A nanobody for a surface of arginines and exposed hydrophobic side chains

How does a protein cover a surface that is both greasy and positively charged? This site on bacterial single-stranded DNA-binding protein mixes leucines, valines and aromatic rings with arginines and lysines, spread over beta strands and their loops. Hiding the hydrophobic groups from water is favorable, but burying a charge or a polar backbone group is costly unless it finds a partner.

The target sequence: MAFGLNRCELIGRLGADVTVNHLASGGRVANLSVATDESYLRNGERVDRTEWHRLVTFQDGLIDMLEKNARKGRLVYVEGKLQTRRWKKDGEDSDRFSTEILIVPGCRVQFLERPNGNGGGHAAPPAQEAAAPQGGAPESMQDFDDDIPF

The starting nanobody: QVQLVESGGGLVQPGGSLRLSCAASGFFFENYIMNWVRQPPGKGLEWVSGIFDPDLYITYADSVEGRFTIIRDNDKKMVYLQMTSLKTEDTAVYYCAKDNYGLFDTSSYTSSLTSEGQGTQVTVSS

Folding the sequences together gives this model.
């Protein structure tokens, strides 16, 4: 079968500090939860809408950077690829599906706001950090290309 | 239902080679880190090697690095362990195991190295 293109990029805010777990191999995995504000206008009235995304990486150097920088509320740019996993919650008979963004080598992760001021002489952007979006983990892939807010 | 079926073990002299196979079914195979673990006679489980993707994540225990090669075929839902330069201390029952490296719901993370099939016996004797 021919290969395809699987690329995803987001700008959003972290819903929590990075979570790092150790694997049986002694390696590590990091998980991020990123919220994107997809609110839009309907008949002149704002409709609030937040989408949650789960990001995963195994890269030690990136995990080190995330442990230092990935705090709840921070604005981040992320590249990766979509991956859907099947899993079963304890006590349930039916399978669940979760879509994640796997940050692979060559993908960038960049925090877009300075964490603290320094002698650099430039003011941070005036935007307030938004409160962490409400709700659970991001759900399965939904196609909103036709309905993206403004 | 999850099933992991190991095969390819046998009796071999020191310095010999074997290739173990693990057939997987009942789960999205490509979404998991797959591991080989082994249980030497009278001892507990020992991690041997793991693979998620040969470009992203492949690892070996120090005791087998350079001698064993882990290979993954997502189309066939198979993982292999190519063993060379076998030593008597490699004698063990070998199991494959899946490793869940994170889920969305409430910080839940499941690492599953205790789930085994029947395993496949490797005996290295002189």
């Amino acid at each position: 079968m021919a290969f395809g293109l699987n690329r995803c990029e987001l700008i959003g805010r972290l819903g929590a500090d990075v979570t790092v777990n150790h694997l049986a191999s002694g390696g590590r995995v990091a998980n991020l939860s990123v919220a994107t504000d997809e609110s839009y206008l309907r008949n002149g009235e704002r409709v609030d809408r937040t989408e949650w995304h789960r990001l995963v990486t195994f890269q030690d150097g990136l995990i080190d950077m995330l442990e230092k920088n990935a705090r709840k509320g921070r604005l981040v740019y992320v590249e990766g690829k979509l991956q859907t996993r099947r899993w079963k919650k304890d006590g349930e008979d039916s399978d669940r599906f979760s879509t994640e963004i796997l940050i692979v080598p060559g993908c960038r992760v960049q925090f877009l706001e300075r964490p603290n001021g320094n002698g650099g002489g430039h003011a941070a952007p005036p935007a307030q950090e938004a409160a962490a979006p409400q709700g659970g983990a991001p759900e399965s892939m939904q196609d909103f290309d036709d309905d993206i807010p403004f | 239902q999850v099933q992991l079926v190991e095969s390819g073990g046998g009796l071999v002299q020191p310095g010999g080679s074997l290739r173990l196979s693990c057939a997987a079914s009942g789960f999205f195979f490509e979404n998991y880190i797959m591991n080989w673990v082994r249980q030497p006679p009278g001892k507990g489980l020992e991690w041997v090697s793991g693979i998620f993707d040969p470009d992203l994540y492949i690892t070996y225990a120090d005791s087998v690095e350079g001698r064993f090669t882990i290979i993954r075929d997502n189309d066939k839902k198979m993982v292999y362990l190519q063993m060379t330069s076998l030593k008597t201390e490699d004698t063990a029952v070998y199991y494959c195991a899946k490793d869940n490296y994170g889920l969305f719901d409430t910080s839940s993370y499941t690492s599953s190295l205790t789930s085994e099939g029947q395993g496949t016996q490797v005996t290295v004797s002189s």

All the structures here are models, and the effects on binding are estimated from them, with no experimental test. Residues are numbered sequentially along each chain, without an antibody scheme. Each mutant is built from and compared with the current lead, initially the starting nanobody, which cannot be placed on the target with confidence.

The first mutant, D99F, is a poorer predicted binder than the start. It replaces a small acid with a large ring at the base of CDR3, the nanobody's third binding loop. Neither version has a reliable pose, so contacts cannot explain the difference. D99 stays.

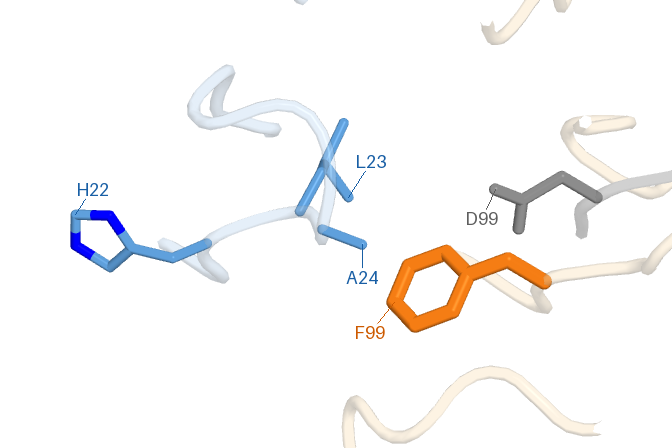
D99F near target H22, L23 and A24, with the old side chain in gray, the new one in orange and target residues in blue. Dashes in these pictures mark polar contacts in a single prediction; the discussion ignores those that don't recur across predictions.

F52L, in CDR2, brings a predicted gain. The nanobody now adopts a credible pose, with L52 resting against target F58. Leucine keeps the position hydrophobic with less bulk, which may let the loop settle beside that ring. This mutant becomes the current lead.

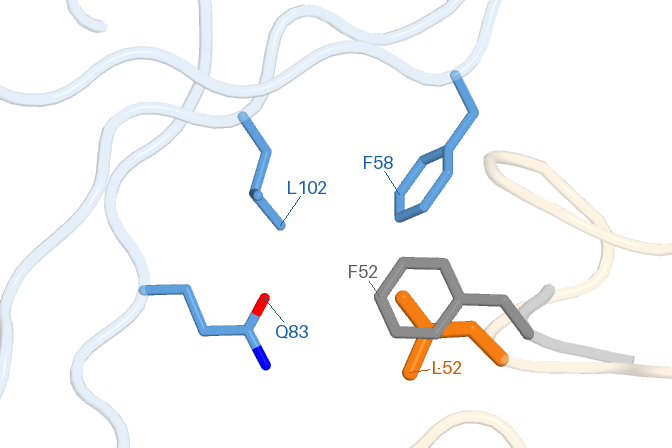
F52L with target F58, Q83 and L102.

With D55L, also in CDR2, predicted binding is essentially unchanged. The aspartate has no consistent partner on the target, and the leucine only grazes target P105. A hydrophobic side chain this far out probably buries too little to matter, and the mutation is set aside.

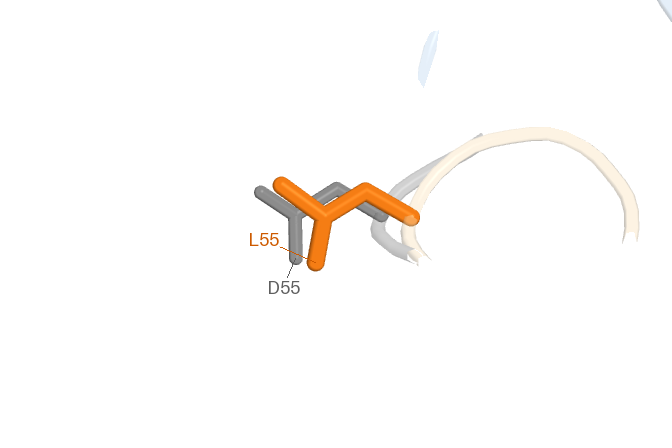
D55L, with no target residue close enough to be drawn.

Pairing L56V in CDR2 with L103I in CDR3 gives a mutant that outperforms the current lead in silico. Binder V56 touches target F58, L102 and V104, just as the leucine does. Position 103 changes more: leucine lies against target R85 and W87, whereas isoleucine meets R54, R85 and E100 and forms a backbone hydrogen bond to R54. Binder F104 also gains contact with target R85. Beta-branched residues favor an extended backbone, which could suit these strands, but neither mutation can be credited alone. Both are carried forward.

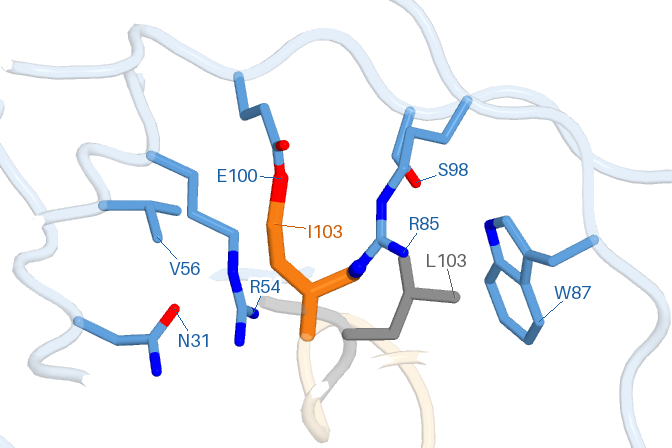
L103I among target residues including R54, R85, W87 and E100.

Predicted binding is weaker with Y101N in CDR3. The tyrosine reaches target V56, F58 and R85, while the short, polar asparagine holds no lasting contact. The pose shifts, binder N31 loses its backbone hydrogen bond to target R85, and binder F104 trades target W87 for E100. The ring seems to help seat the loop, and Y101 is retained.

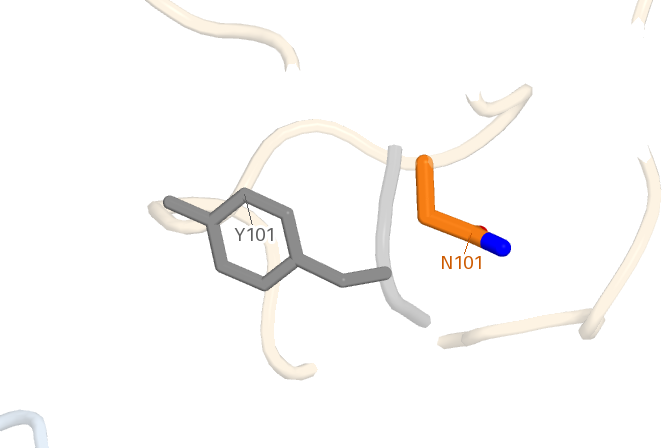
Y101N, with the old binder laid onto the new pose and no target residue near enough to draw.

F28L, in CDR1, underperforms in silico. Phenylalanine sits against target R86, and leucine touches both R86 and W87, so reaching another residue does not ensure a gain. An aromatic face can stack against arginine's charged group in a way that leucine cannot, which may be the reason. The current lead keeps F28.

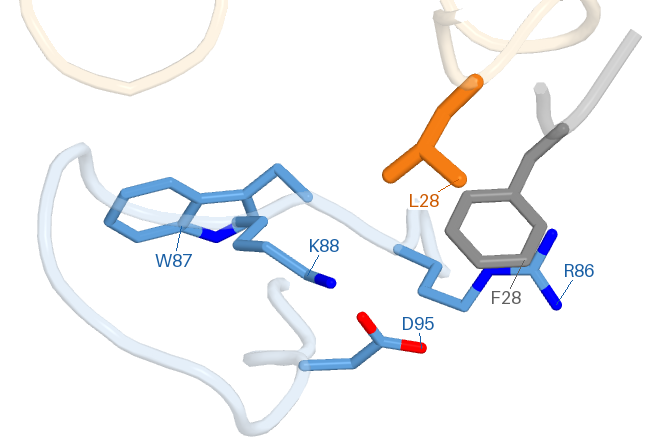
F28L with target R86, W87, K88 and D95.

Combining F28T with Y101M gives a predicted loss. Position 28 moves from target R86 to W87, and position 101 leaves target V56, F58 and R85 for N21. In the shifted pose, binder N31 loses its hold on target R85. That arginine gains a backbone hydrogen bond from binder E30 and a salt bridge with binder D53, while the backbone of binder F104 bonds to target R54. These new links apparently fail to make up for the missing rings, although the share of each mutation is unknown. Neither is kept.

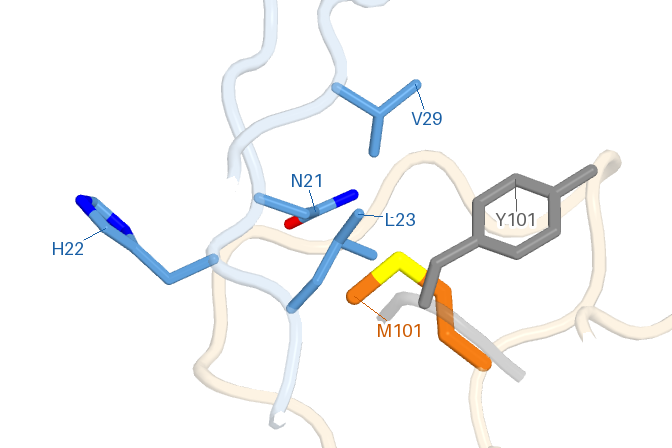
Y101M near target N21, H22, L23 and V29, with the old binder laid onto the new pose.

The mutant carrying Y57L in CDR2 and N100S in CDR3 is about level with the current lead in silico. Leucine keeps the tyrosine's contact with target F58 but gives up L23 and a hydrogen bond to S25. At position 100, a backbone hydrogen bond to target R85 gives way to a light brush with L23. The contacts do not explain why these losses cost so little. The current lead stands.

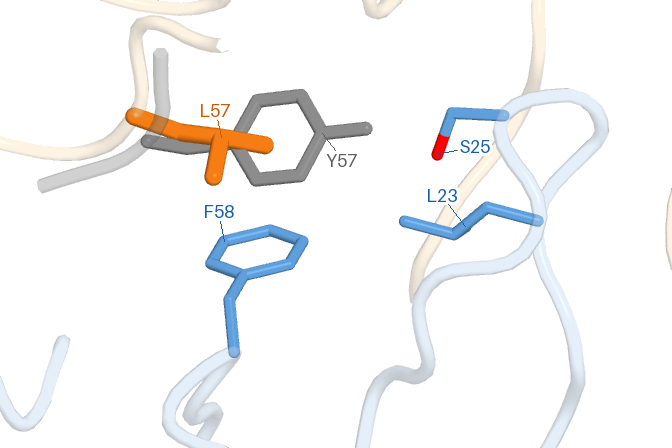
Y57L with target L23, S25 and F58.

D99N makes a poorer predicted binder. Aspartate only skims target L23 and A24, and asparagine skims L23 alone, while binder F104 picks up target E100. Such small differences hardly account for the result. Because the amide preserves the shape but removes the charge, the acid may matter for loop conformation or for longer-range attraction to this basic site. D99 remains.

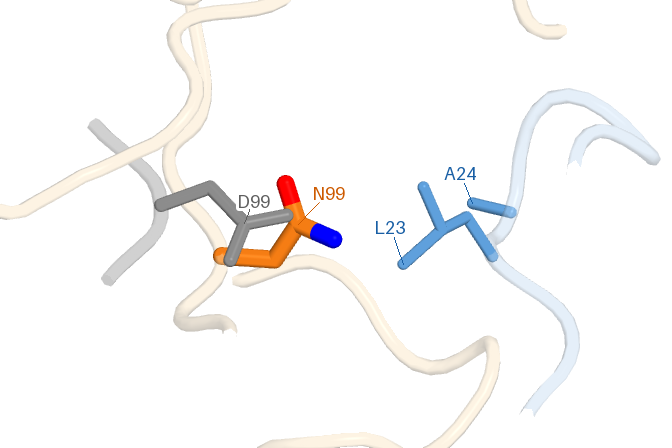
D99N beside target L23 and A24.

F104G, in CDR3, makes predicted binding stronger. The ring's contacts with target R85 and W87 disappear, and the glycine instead forms a backbone hydrogen bond to target R54. With no side chain and more freedom to bend, glycine plausibly lets the loop approach the strand with less strain. This mutant takes over as the current lead.

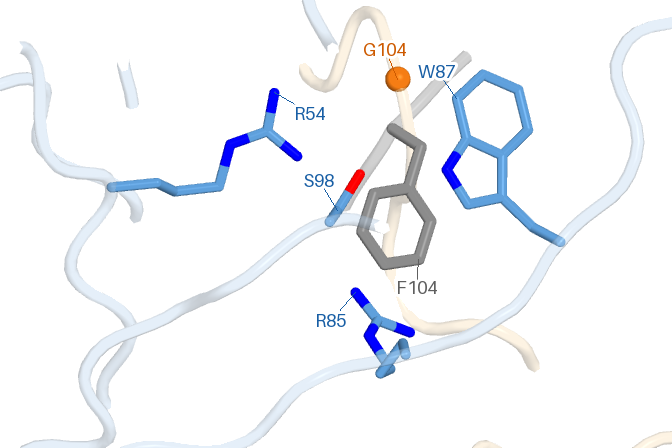
F104G with target R54, R85, W87 and S98.

Y57W comes out as a predicted loss. Both rings lie against target L23 and F58, but tyrosine hydrogen-bonds to target S25, which tryptophan merely touches. The missing bond is unlikely to be the whole story, since leucine also lacks it and is tolerated alongside N100S. The bulkier indole may fit this space less comfortably. Y57 stays.

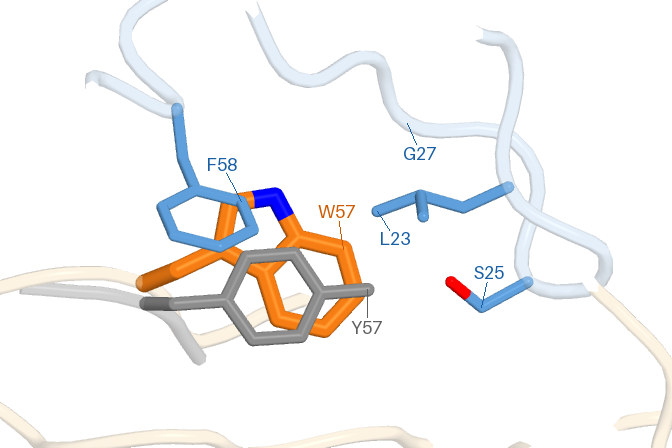
Y57W with target L23, S25, G27 and F58.

G102E, in CDR3, yields a better predicted binder. Glycine offers target R85 a backbone hydrogen bond, whereas glutamate forms a salt bridge with it. The neighbors adjust too: binder I103 now bonds to R85 through its backbone, binder Y101 reaches target N21, and the backbone of binder D105 bonds to target N31. Pairing the arginine's charge probably helps secure this whole stretch of loop. E102 joins the current lead.

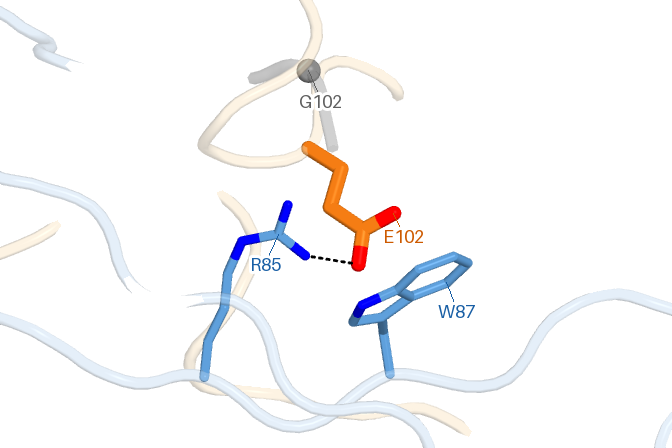
G102E with target R85 and W87.

I103V leaves predicted binding about where it is. The backbone hydrogen bond to target R85 survives, while the shorter side chain leans on R85 in place of target F58. Binder I33 also loses touch with F58. The preserved backbone bond may matter more here than the exact side-chain packing. The current lead retains isoleucine.

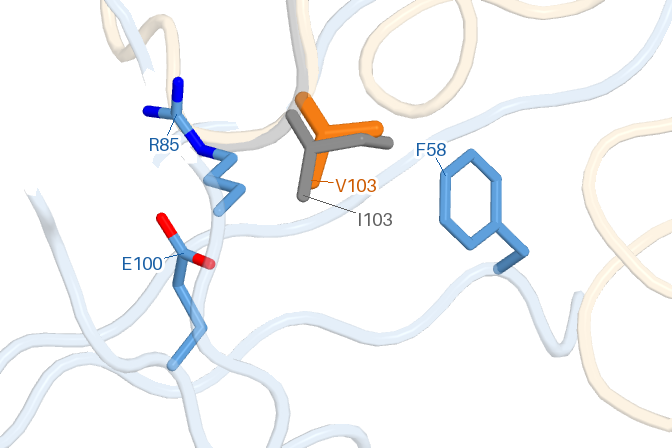
I103V with target F58, R85 and E100.

The D99L mutant underperforms the current lead in silico. Leucine presses more firmly on target L23 and A24 than aspartate does. Elsewhere, binder E30 gains a salt bridge with target R86, binder V56 meets target L102, and binder S111 hydrogen-bonds to the backbone of target H22. However, binder I33 leaves target L23, and the main-chain hydrogen bond between binder Y109 and target H22 is lost. Closer local packing may come at the expense of the loop's alignment, consistent with a structural role for the aspartate. The mutation is dropped.

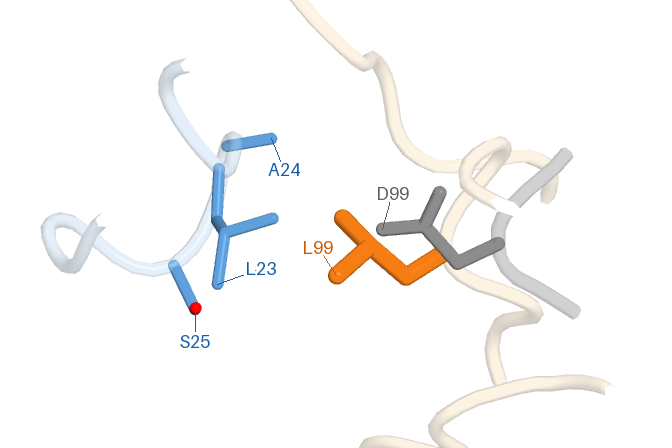
D99L with target L23, A24 and S25.

Together, I103W and S107Y in CDR3 produce no clear predicted change. Tryptophan keeps the backbone bond to target R85 and spreads over target V56, F58, R85 and L102. Tyrosine loses the serine's backbone bond to target N21 and only brushes T19 and N21. Binder V56 gains target L102, and binder Y57 and S108 bond to the backbones of target G27 and V20, respectively. Against that, binder E102 loses its salt bridge, D105 its bond to target N31, and I33 its contact with target F58. The gains and losses appear to cancel, and neither mutation is adopted.

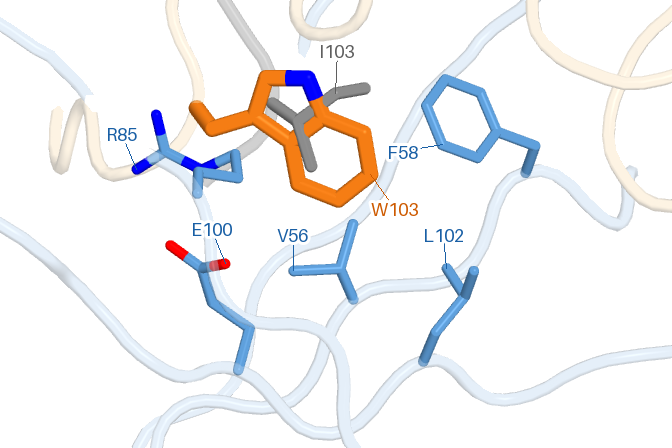
I103W with target V56, F58, R85, E100 and L102, with the old binder laid onto the new pose.

D99F, this time made in the current lead, causes a large predicted loss. Aspartate sits lightly beside target L23 and A24, but with phenylalanine the nanobody has no dependable pose at all. A bulky ring at the base of CDR3 may disrupt the loop's shape, though there are no reliable contacts to confirm it. D99 is kept.

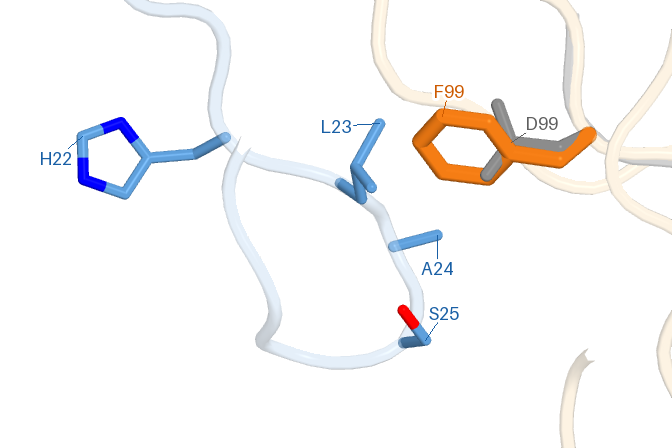
D99F near target H22, L23, A24 and S25, with the mutant laid onto the earlier design's pose.

The best design of the series carries F52L, L56V, G102E, L103I and F104G. It is a far better predicted binder than the start, with a moderately confident modeled interface.

Its sequence: QVQLVESGGGLVQPGGSLRLSCAASGFFFENYIMNWVRQPPGKGLEWVSGILDPDVYITYADSVEGRFTIIRDNDKKMVYLQMTSLKTEDTAVYYCAKDNYEIGDTSSYTSSLTSEGQGTQVTVSS

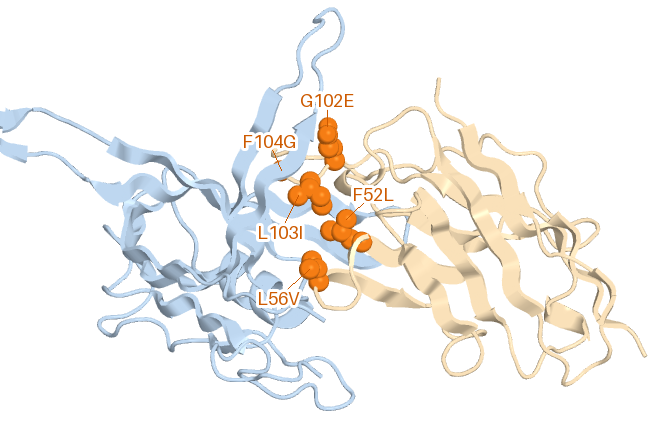
The whole final complex, with the target in pale blue, the binder in pale orange and side chains that differ from the start as orange spheres.

The predictions favor a binder that covers target F58 and L23 with hydrophobic side chains of suitable size. Binder I33, L52, V56, Y57 and I103 gather around F58, while I33, Y57 and Y101 cover L23. Aromatic rings are preferred at binder position 28, beside target R86, W87 and K88, and at position 101, against target N21, L23 and V29. Position 103 is more forgiving about hydrophobic bulk.

On the polar side, the models favor glutamate at binder 102 to pair with target R85, and glycine at 104, where the backbone meets target R54. Binder D55 adds a salt bridge to target K81 in the final model. The rest of CDR3 should lie close enough for binder D105, S107, Y109 and S111 to form backbone hydrogen bonds with target N31, N21 and H22.

The changes the predictions disfavor are removing the rings at binder 28 and 101, placing phenylalanine at 52 or 104 or tryptophan at 57, and replacing D99. That aspartate scarcely meets the target, yet every substitution tried there weakens predicted binding.